# Recognizing a Devosia DUF167 protein with a nanobody

A site built from loops, strands and a helix poses several chemical problems at once. Nonpolar side chains need covering, while backbone groups and charges need new partners if they are to give up water. Here a 121-residue nanobody meets such a surface on a DUF167 family protein from an unclassified Devosia. All structures and binding outcomes below are computed, not measured.

Target sequence: MPTSFEPTLPWRIDAAGLTLLVRVLPNAGRTALDEIMVLGDGRAALKLRVAAIPDKNKANDAVIAVLAQAMGISRSALRITSGATARLKTLHIAGDGPVLAARLAAALPASRDKTSH

Starting nanobody: QVQLVESGGGLVQAGGSLRLSCAASGFDFLNYAIAWYRQAPGKEREWVAAIYLAVGFTRYADSVKGRFTISRDNAKNTVYLQMNSLKPEDTAVYYCNVRDNGFGPPREQYWGQGTQVTVSA

Co-folded model of the target and the binder:
Amino acid sequence: MPTSFEPTLPWRIDAAGLTLLVRVLPNAGRTALDEIMVLGDGRAALKLRVAAIPDKNKANDAVIAVLAQAMGISRSALRITSGATARLKTLHIAGDGPVLAARLAAALPASRDKTSH
Amino acid sequence: QVQLVESGGGLVQAGGSLRLSCAASGFDFLNYAIAWYRQAPGKEREWVAAIYLAVGFTRYADSVKGRFTISRDNAKNTVYLQMNSLKPEDTAVYYCNVRDNGFGPPREQYWGQGTQVTVSA
Repeated sequence: MPTSFEPTLPWRIDAAGLTLLVRVLPNAGRTALDEIMVLGDGRAALKLRVAAIPDKNKANDAVIAVLAQAMGISRSALRITSGATARLKTLHIAGDGPVLAARLAAALPASRDKTSH
Repeated sequence: QVQLVESGGGLVQAGGSLRLSCAASGFDFLNYAIAWYRQAPGKEREWVAAIYLAVGFTRYADSVKGRFTISRDNAKNTVYLQMNSLKPEDTAVYYCNVRDNGFGPPREQYWGQGTQVTVSA
């Protein structure tokens, strides 16, 4: 019996860390983690805003940098494992999977109140 | 193998409160969510709330946001739905659902038998 429910998360915890699907929004004016979005095929992805980058070979470095900063982890923990398109990328983040997932969830705009302090 | 046991339904006056329980066992928690759905007579089943077990991340349908709270007891593999400020339109059979919600291909999900909640005017 089909029912309405939330889409899947854009990540999966495994023994070595966390696998994450991101969708890169280029030329966004600023670089930031955005919200979880639903793709046309029903999968969930984390939307990443990336400022204009003239060298497309540097886009992957920007993705790793914004994620590492948002999660408070070393860039060396992140590796792009699939990026068949420039906009949709799969990463693996090495470490304690539940801790990484908690850090990522806490970094999402929807999980933080608009009033910071 | 997977077992889901709902409880806590009943008859309550409008404005009242109830707490539903879903005891869930027989699966790995790392990438699973437990969710509550409800189905009123003559209507389609609709999603109410979910908790993602590894991180405790919660989500709510707009119709219940601010009135319902989903939570879990780490010691008992039990998820609760605290329902406050109940309205007659909350009357429904409430179902617990356990689903692998991690990224990747869909894997499996399970449904409980449901517990009736009736809110009188």

At the outset, the nanobody's CDR1 loop lies against target R12 and I13, CDR2 reaches from target E6 to the helix, and CDR3 pairs with the backbone of target L9 and W11. Each candidate carries replacements in the parent, the best nanobody so far. Target residues are labelled as such; all others are the nanobody's.

## V55I

Of the parent and the V55I candidate, neither is predicted to be the better binder. Both side chains rest on target A101 and A102 in the helix, so the extra carbon finds no new partner. V55 stays.

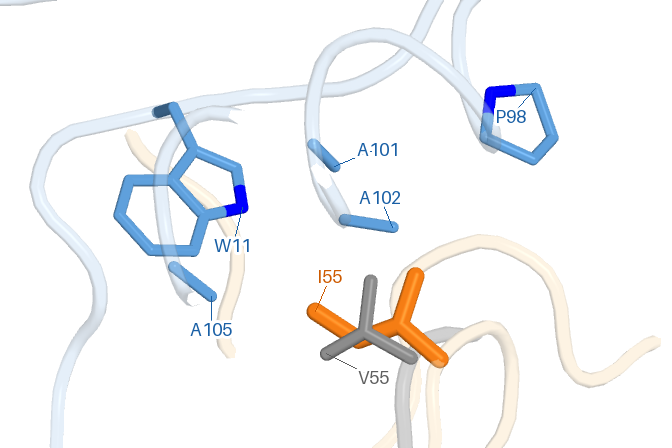
V55I, with the old side chain gray, the new one orange, and target residues including A101 and A102 blue. The close-ups each come from a single predicted structure, whose polar contacts are dashed; the text counts only contacts that most of the models share.

## L30G/N101E

L30G/N101E weakens the predicted interaction. Glycine gives up leucine's contact with target I13, and E101 loses the backbone hydrogen bond that N101 makes with target L9. The nanobody shifts, and either replacement could be responsible. Neither is kept.

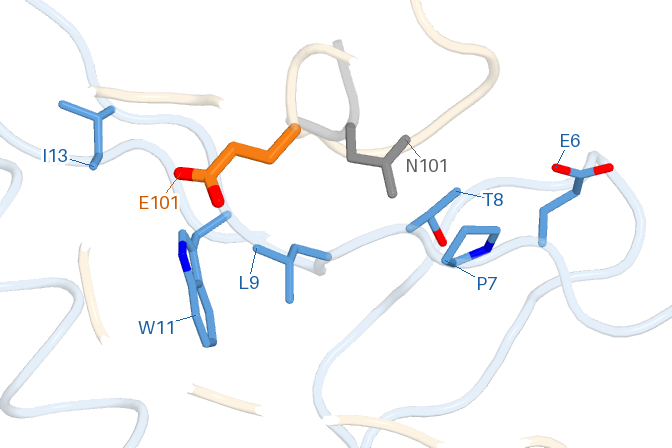
N101E near target E6, P7, T8 and L9.

## F103Y

With F103Y, predicted binding improves. Both CDR3 rings pack against target P10, W11, T19 and L21, with the same backbone hydrogen bonds to target L9, W11 and R12. Nearby, N101 gains contact with target T8, but the contacts do not reveal what the hydroxyl adds. This candidate becomes the parent.

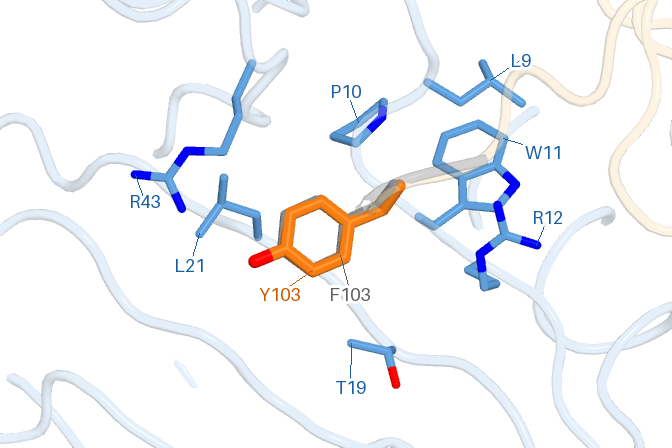
F103Y among target P10, W11, T19 and L21.

## N31G

Under N31G, the interface is expected to become much weaker. N31 in CDR1 lies against target R12 and I13 and hydrogen-bonds to the latter's backbone. Glycine has no side chain for either task, and the candidate cannot be placed reliably on the target, suggesting that asparagine is an anchor.

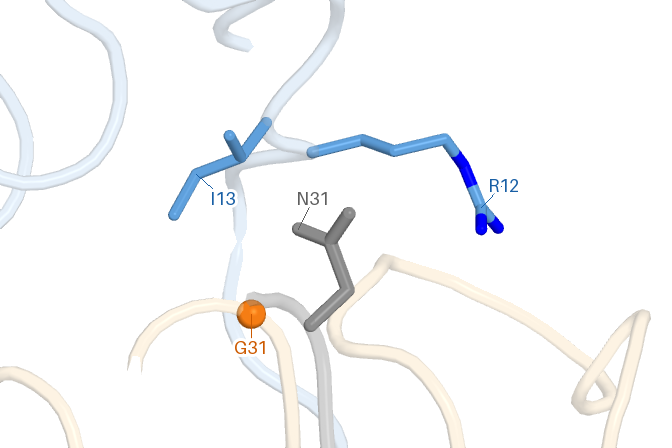
N31G beside target R12 and I13.

## N31Q

For the N31Q candidate, modelled binding deteriorates sharply, and no dependable binding arrangement emerges. Glutamine keeps the amide but carries it one carbon farther out. Together with the glycine result, this suggests that the backbone of target I13 needs a partner at asparagine's reach. N31 is retained.

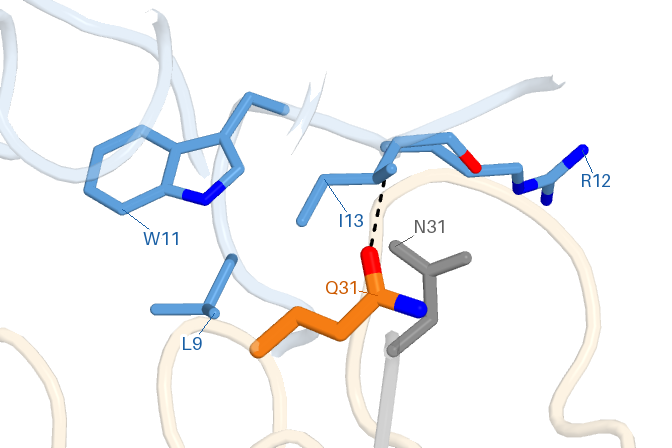
N31Q near target W11, R12 and I13.

## D100E/Y103F

The computed verdict on D100E/Y103F is reduced binding. Either acid forms a salt bridge with target R12. F103 keeps the ring's packing, but its backbone bonds to target A44 instead of target L9, W11 and R12. Undoing F103Y plausibly contributes, while the separate effect of D100E is unknown. The parent stands.

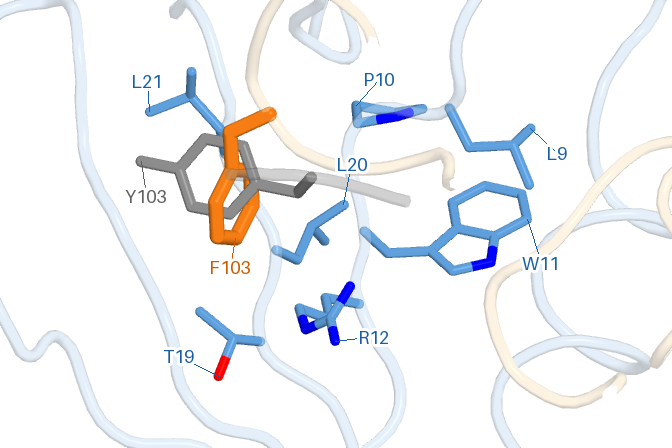
Y103F among target P10, W11, T19, L20 and L21.

## A35W/G102Y

Between the parent and A35W/G102Y, the better predicted binder is the parent, by far. A35 only grazes target E6, as G102 does target L9, W11 and R12. With both enlarged, the complex has no trustworthy geometry. Crowding is a reasonable inference, though either ring could cause it.

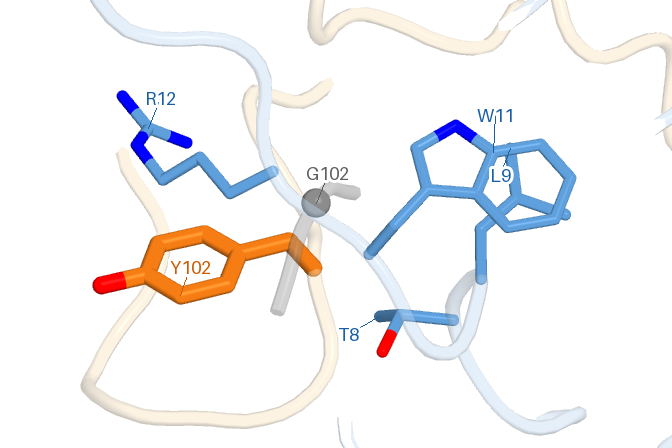
G102Y near target T8, L9, W11 and R12.

## Y103L

Y103L weakens the modelled interaction. Leucine still meets target P10, W11, T19 and L21, but of the backbone hydrogen bonds only that to target L9 survives. Nonpolar bulk alone seems insufficient, and tyrosine, which stays, may hold the loop in better register.

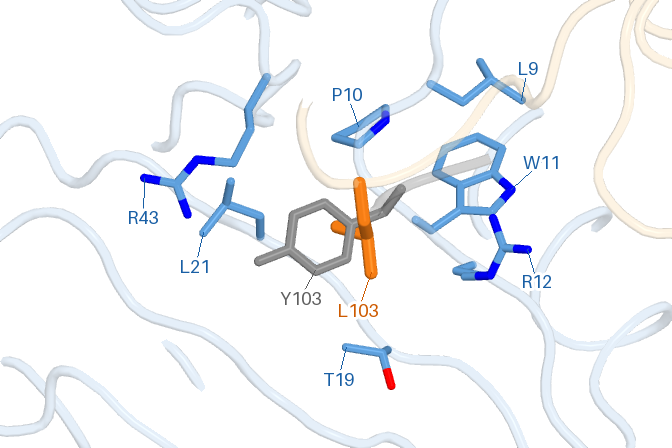
Y103L among target P10, W11, R12, T19 and L21.

## V55A

With V55A, predicted binding holds steady. In this parent valine covers target A101, A102 and A105, whereas alanine reaches only the first. A contact gained between L30 and target I13 may compensate, or this helix patch may simply tolerate different sizes. V55 remains.

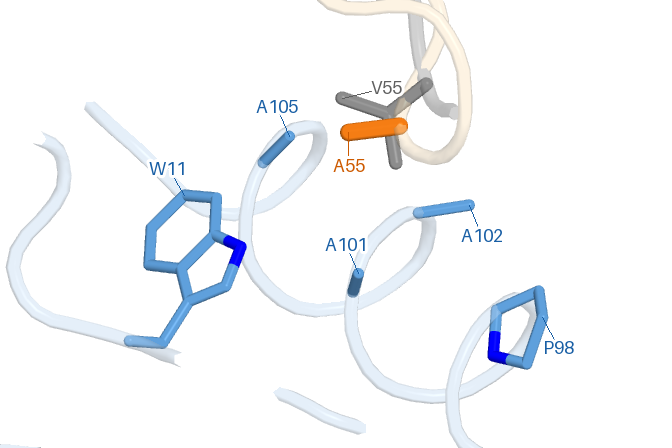
V55A beside target A101, A102 and A105.

## A35L

Under A35L, the modelled interface becomes much weaker. Alanine brushes target E6, but leucine finds no lasting partner. The nanobody moves, breaking hydrogen bonds from W47 to target S4 and from N101 to target E6. As with the tryptophan candidate, bulk here may disturb neighbouring residues. A35 is kept.

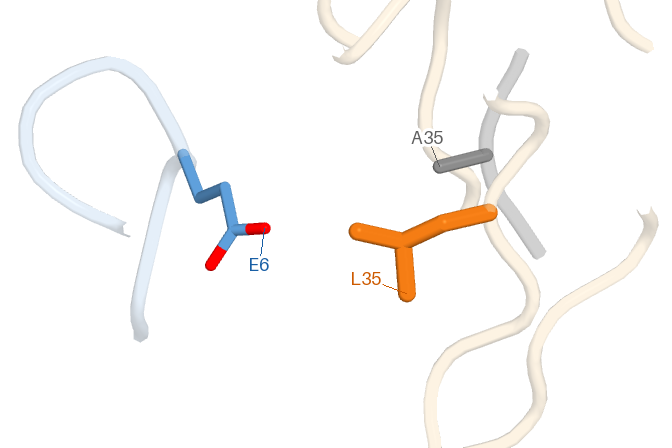
A35L near target E6.

## Y103D

For Y103D, binding is predicted to deteriorate. Aspartate loses the ring's packing and the backbone hydrogen bonds, merely skimming target L9, P10, W11, R43 and A44. A short, charged side chain is probably a poor cover for this largely nonpolar patch. Y103 stays.

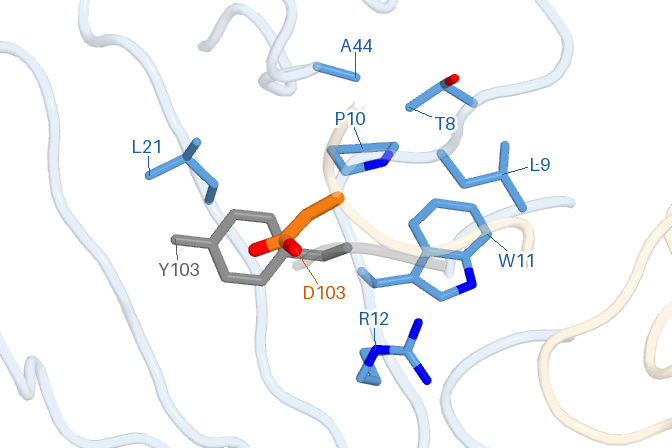
Y103D near target L9, P10, W11 and A44.

## Y52F/P106R

The predicted verdict on Y52F/P106R is improved binding. Without its hydroxyl, residue 52 in CDR2 gives up a hydrogen bond to the backbone of target P7 and packs against target F5 as well as L9. The nanobody shifts, bringing A50 onto target F5 and V55 onto target W11.

In CDR3, a proline with no stable contact becomes an arginine near target R12, an ordinarily repulsive pairing. Better nonpolar packing may outweigh that cost, but neither replacement can be credited alone. Both enter the parent.

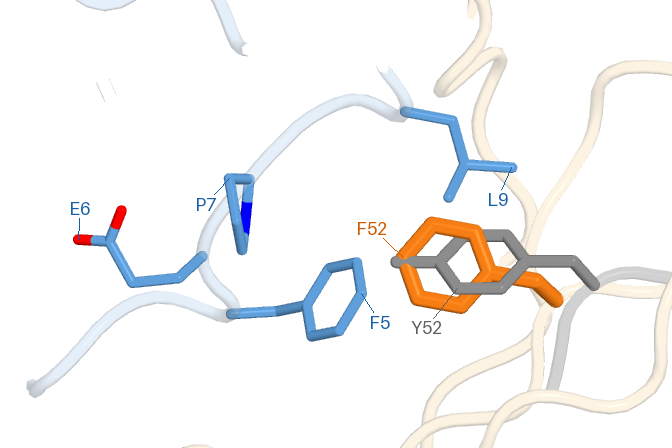
Y52F beside target F5, E6, P7 and L9.

## F57M

Neither the parent nor F57M is clearly the better binder in the predictions. The CDR2 ring contacts target L9, A105 and L108; methionine, in a shifted complex, contacts target W11 and A105. One nonpolar arrangement apparently substitutes for another, and F57 stays.

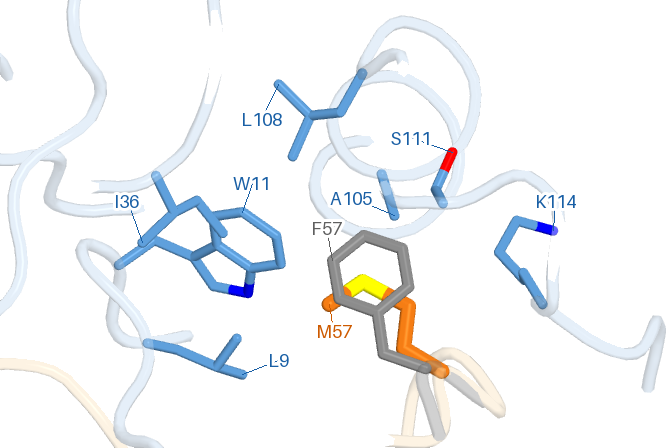
F57M among target L9, W11, A105 and L108.

## N101F

N101F is expected to weaken the interaction. Backbone pairing with target L9 persists, but the side-chain hydrogen bond to the backbone of target P7 disappears and the nanobody shifts. A new backbone bond to target T8 seems not to make up for the lost amide. N101 is retained.

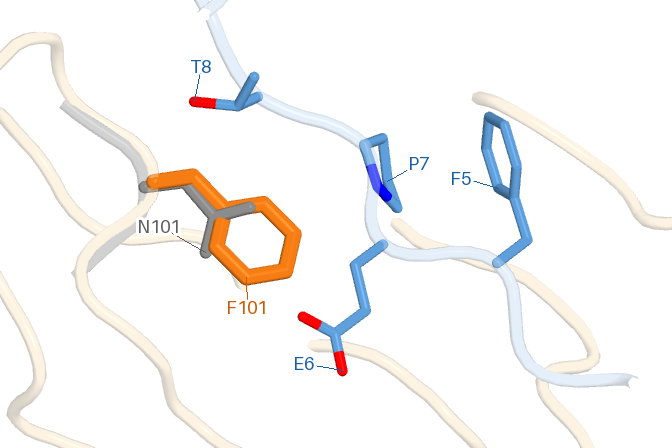
N101F near target F5, E6, P7 and T8.

## T58V

With T58V, computed binding is essentially unchanged. Threonine in CDR2 scarcely reaches target D113, while the similarly sized valine, along with F57, rests against target K114. These contacts near the end of the target chain appear to add little, and T58 stays.

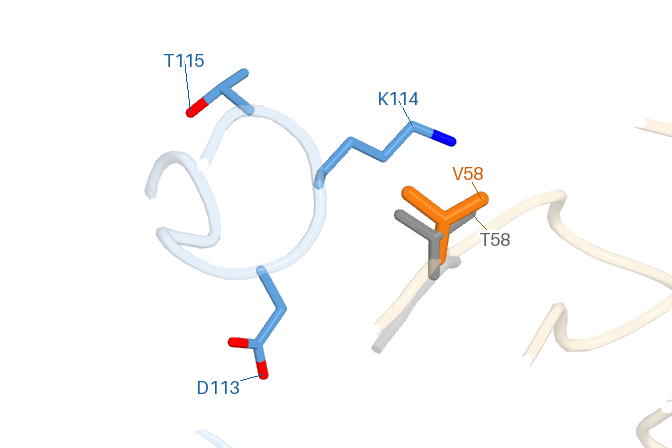
T58V beside target D113, K114 and T115.

## L30Y/G102Q

Under L30Y/G102Q, the predicted interface becomes far weaker. Residue 30 keeps target P98 but loses target I13. Where glycine makes only glancing contact, Q102 packs against target R12 and hydrogen-bonds to the backbone of target I13. However, the nanobody shifts and Y103 loses its backbone pairing with target W11. The new contacts may come at the expense of the existing fit, and neither replacement is kept.

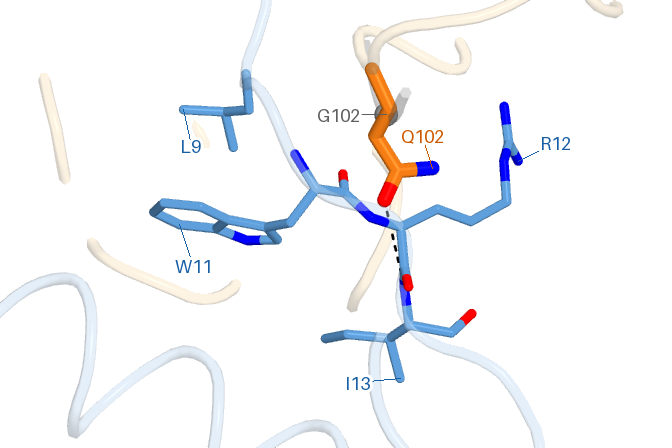
G102Q near target L9, W11, R12 and I13.

## N31D/R59N

For N31D/R59N, modelled binding deteriorates greatly, leaving no reliable placement. In the parent, N31 bonds to the backbone of target I13 and R59 lies against target F5. Aspartate has asparagine's reach but lacks its hydrogen-bond donor. That explanation fits the other results at position 31, although shortening R59 may also matter. The parent is unchanged.

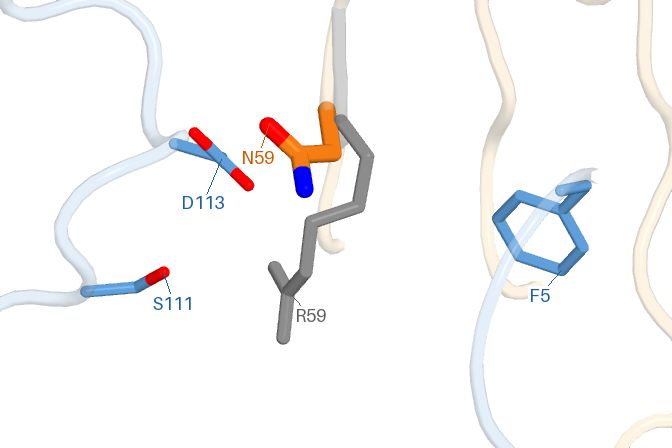
R59N, with the candidate laid onto the parent's pose, near target F5, S111 and D113.

## A54T

The computed verdict on A54T is roughly unchanged binding. Alanine in CDR2 just brushes target I13, while threonine packs against it and target P98. The added contact brings no evident benefit, so A54 remains.

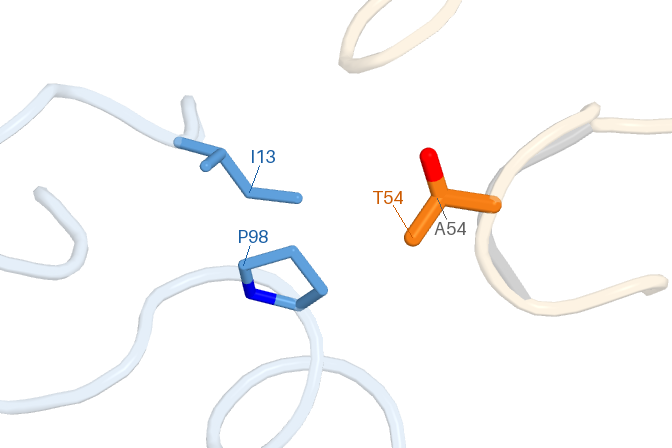
A54T beside target I13 and P98.

## A50N

Of the parent and A50N, the candidate is predicted to bind better. Alanine in CDR2 contacts target F5; asparagine instead packs against target E6 and P7, hydrogen-bonding to the former and to the backbone of the latter. Framework Y37 also gains a hydrogen bond to target E6, and W47 packs against that residue. The amide plausibly supplies the polar partners this loop needs, and it is carried forward.

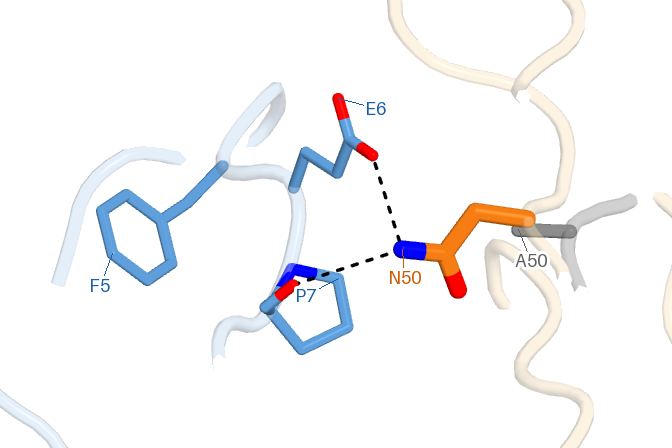
A50N beside target F5, E6 and P7.

## A50N/Y52F/F103Y/P106R

The best design overall combines these four replacements. It is predicted to bind far better than the starting nanobody, and its interface is modelled with confidence.

Final sequence: QVQLVESGGGLVQAGGSLRLSCAASGFDFLNYAIAWYRQAPGKEREWVANIFLAVGFTRYADSVKGRFTISRDNAKNTVYLQMNSLKPEDTAVYYCNVRDNGYGPRREQYWGQGTQVTVSA

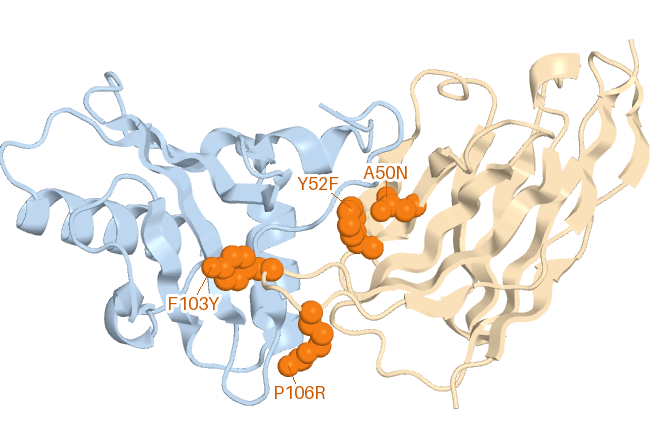
The final complex, with the target pale blue, the nanobody pale orange, and side chains that differ from the start as orange spheres.

## What the target asks of a binder

The predictions favor a binder that follows the target from E6 to I13 with well-placed hydrogen bonds. Short, neutral amides suit this task: N31 at the backbone of target I13, and N50 and N101 around target E6. D100 pairs with the charge of target R12. At position 103, tyrosine is preferred to phenylalanine, leucine and aspartate, covering target P10, W11, T19 and L21 while its backbone pairs with the target's.

Nonpolar side chains at 52, 55 and 57 cover target L9, W11 and the helix, although F52 is supported only in combination with R106. Positions 54, 55, 57 and 58 tolerate the modest replacements tried.

The predictions argue against replacing N31 or N101 and against enlarging A35. They also favor keeping G102 small, though that evidence comes only from paired replacements. Added contact does not appear worth disturbing the hydrogen bonds along the target's backbone.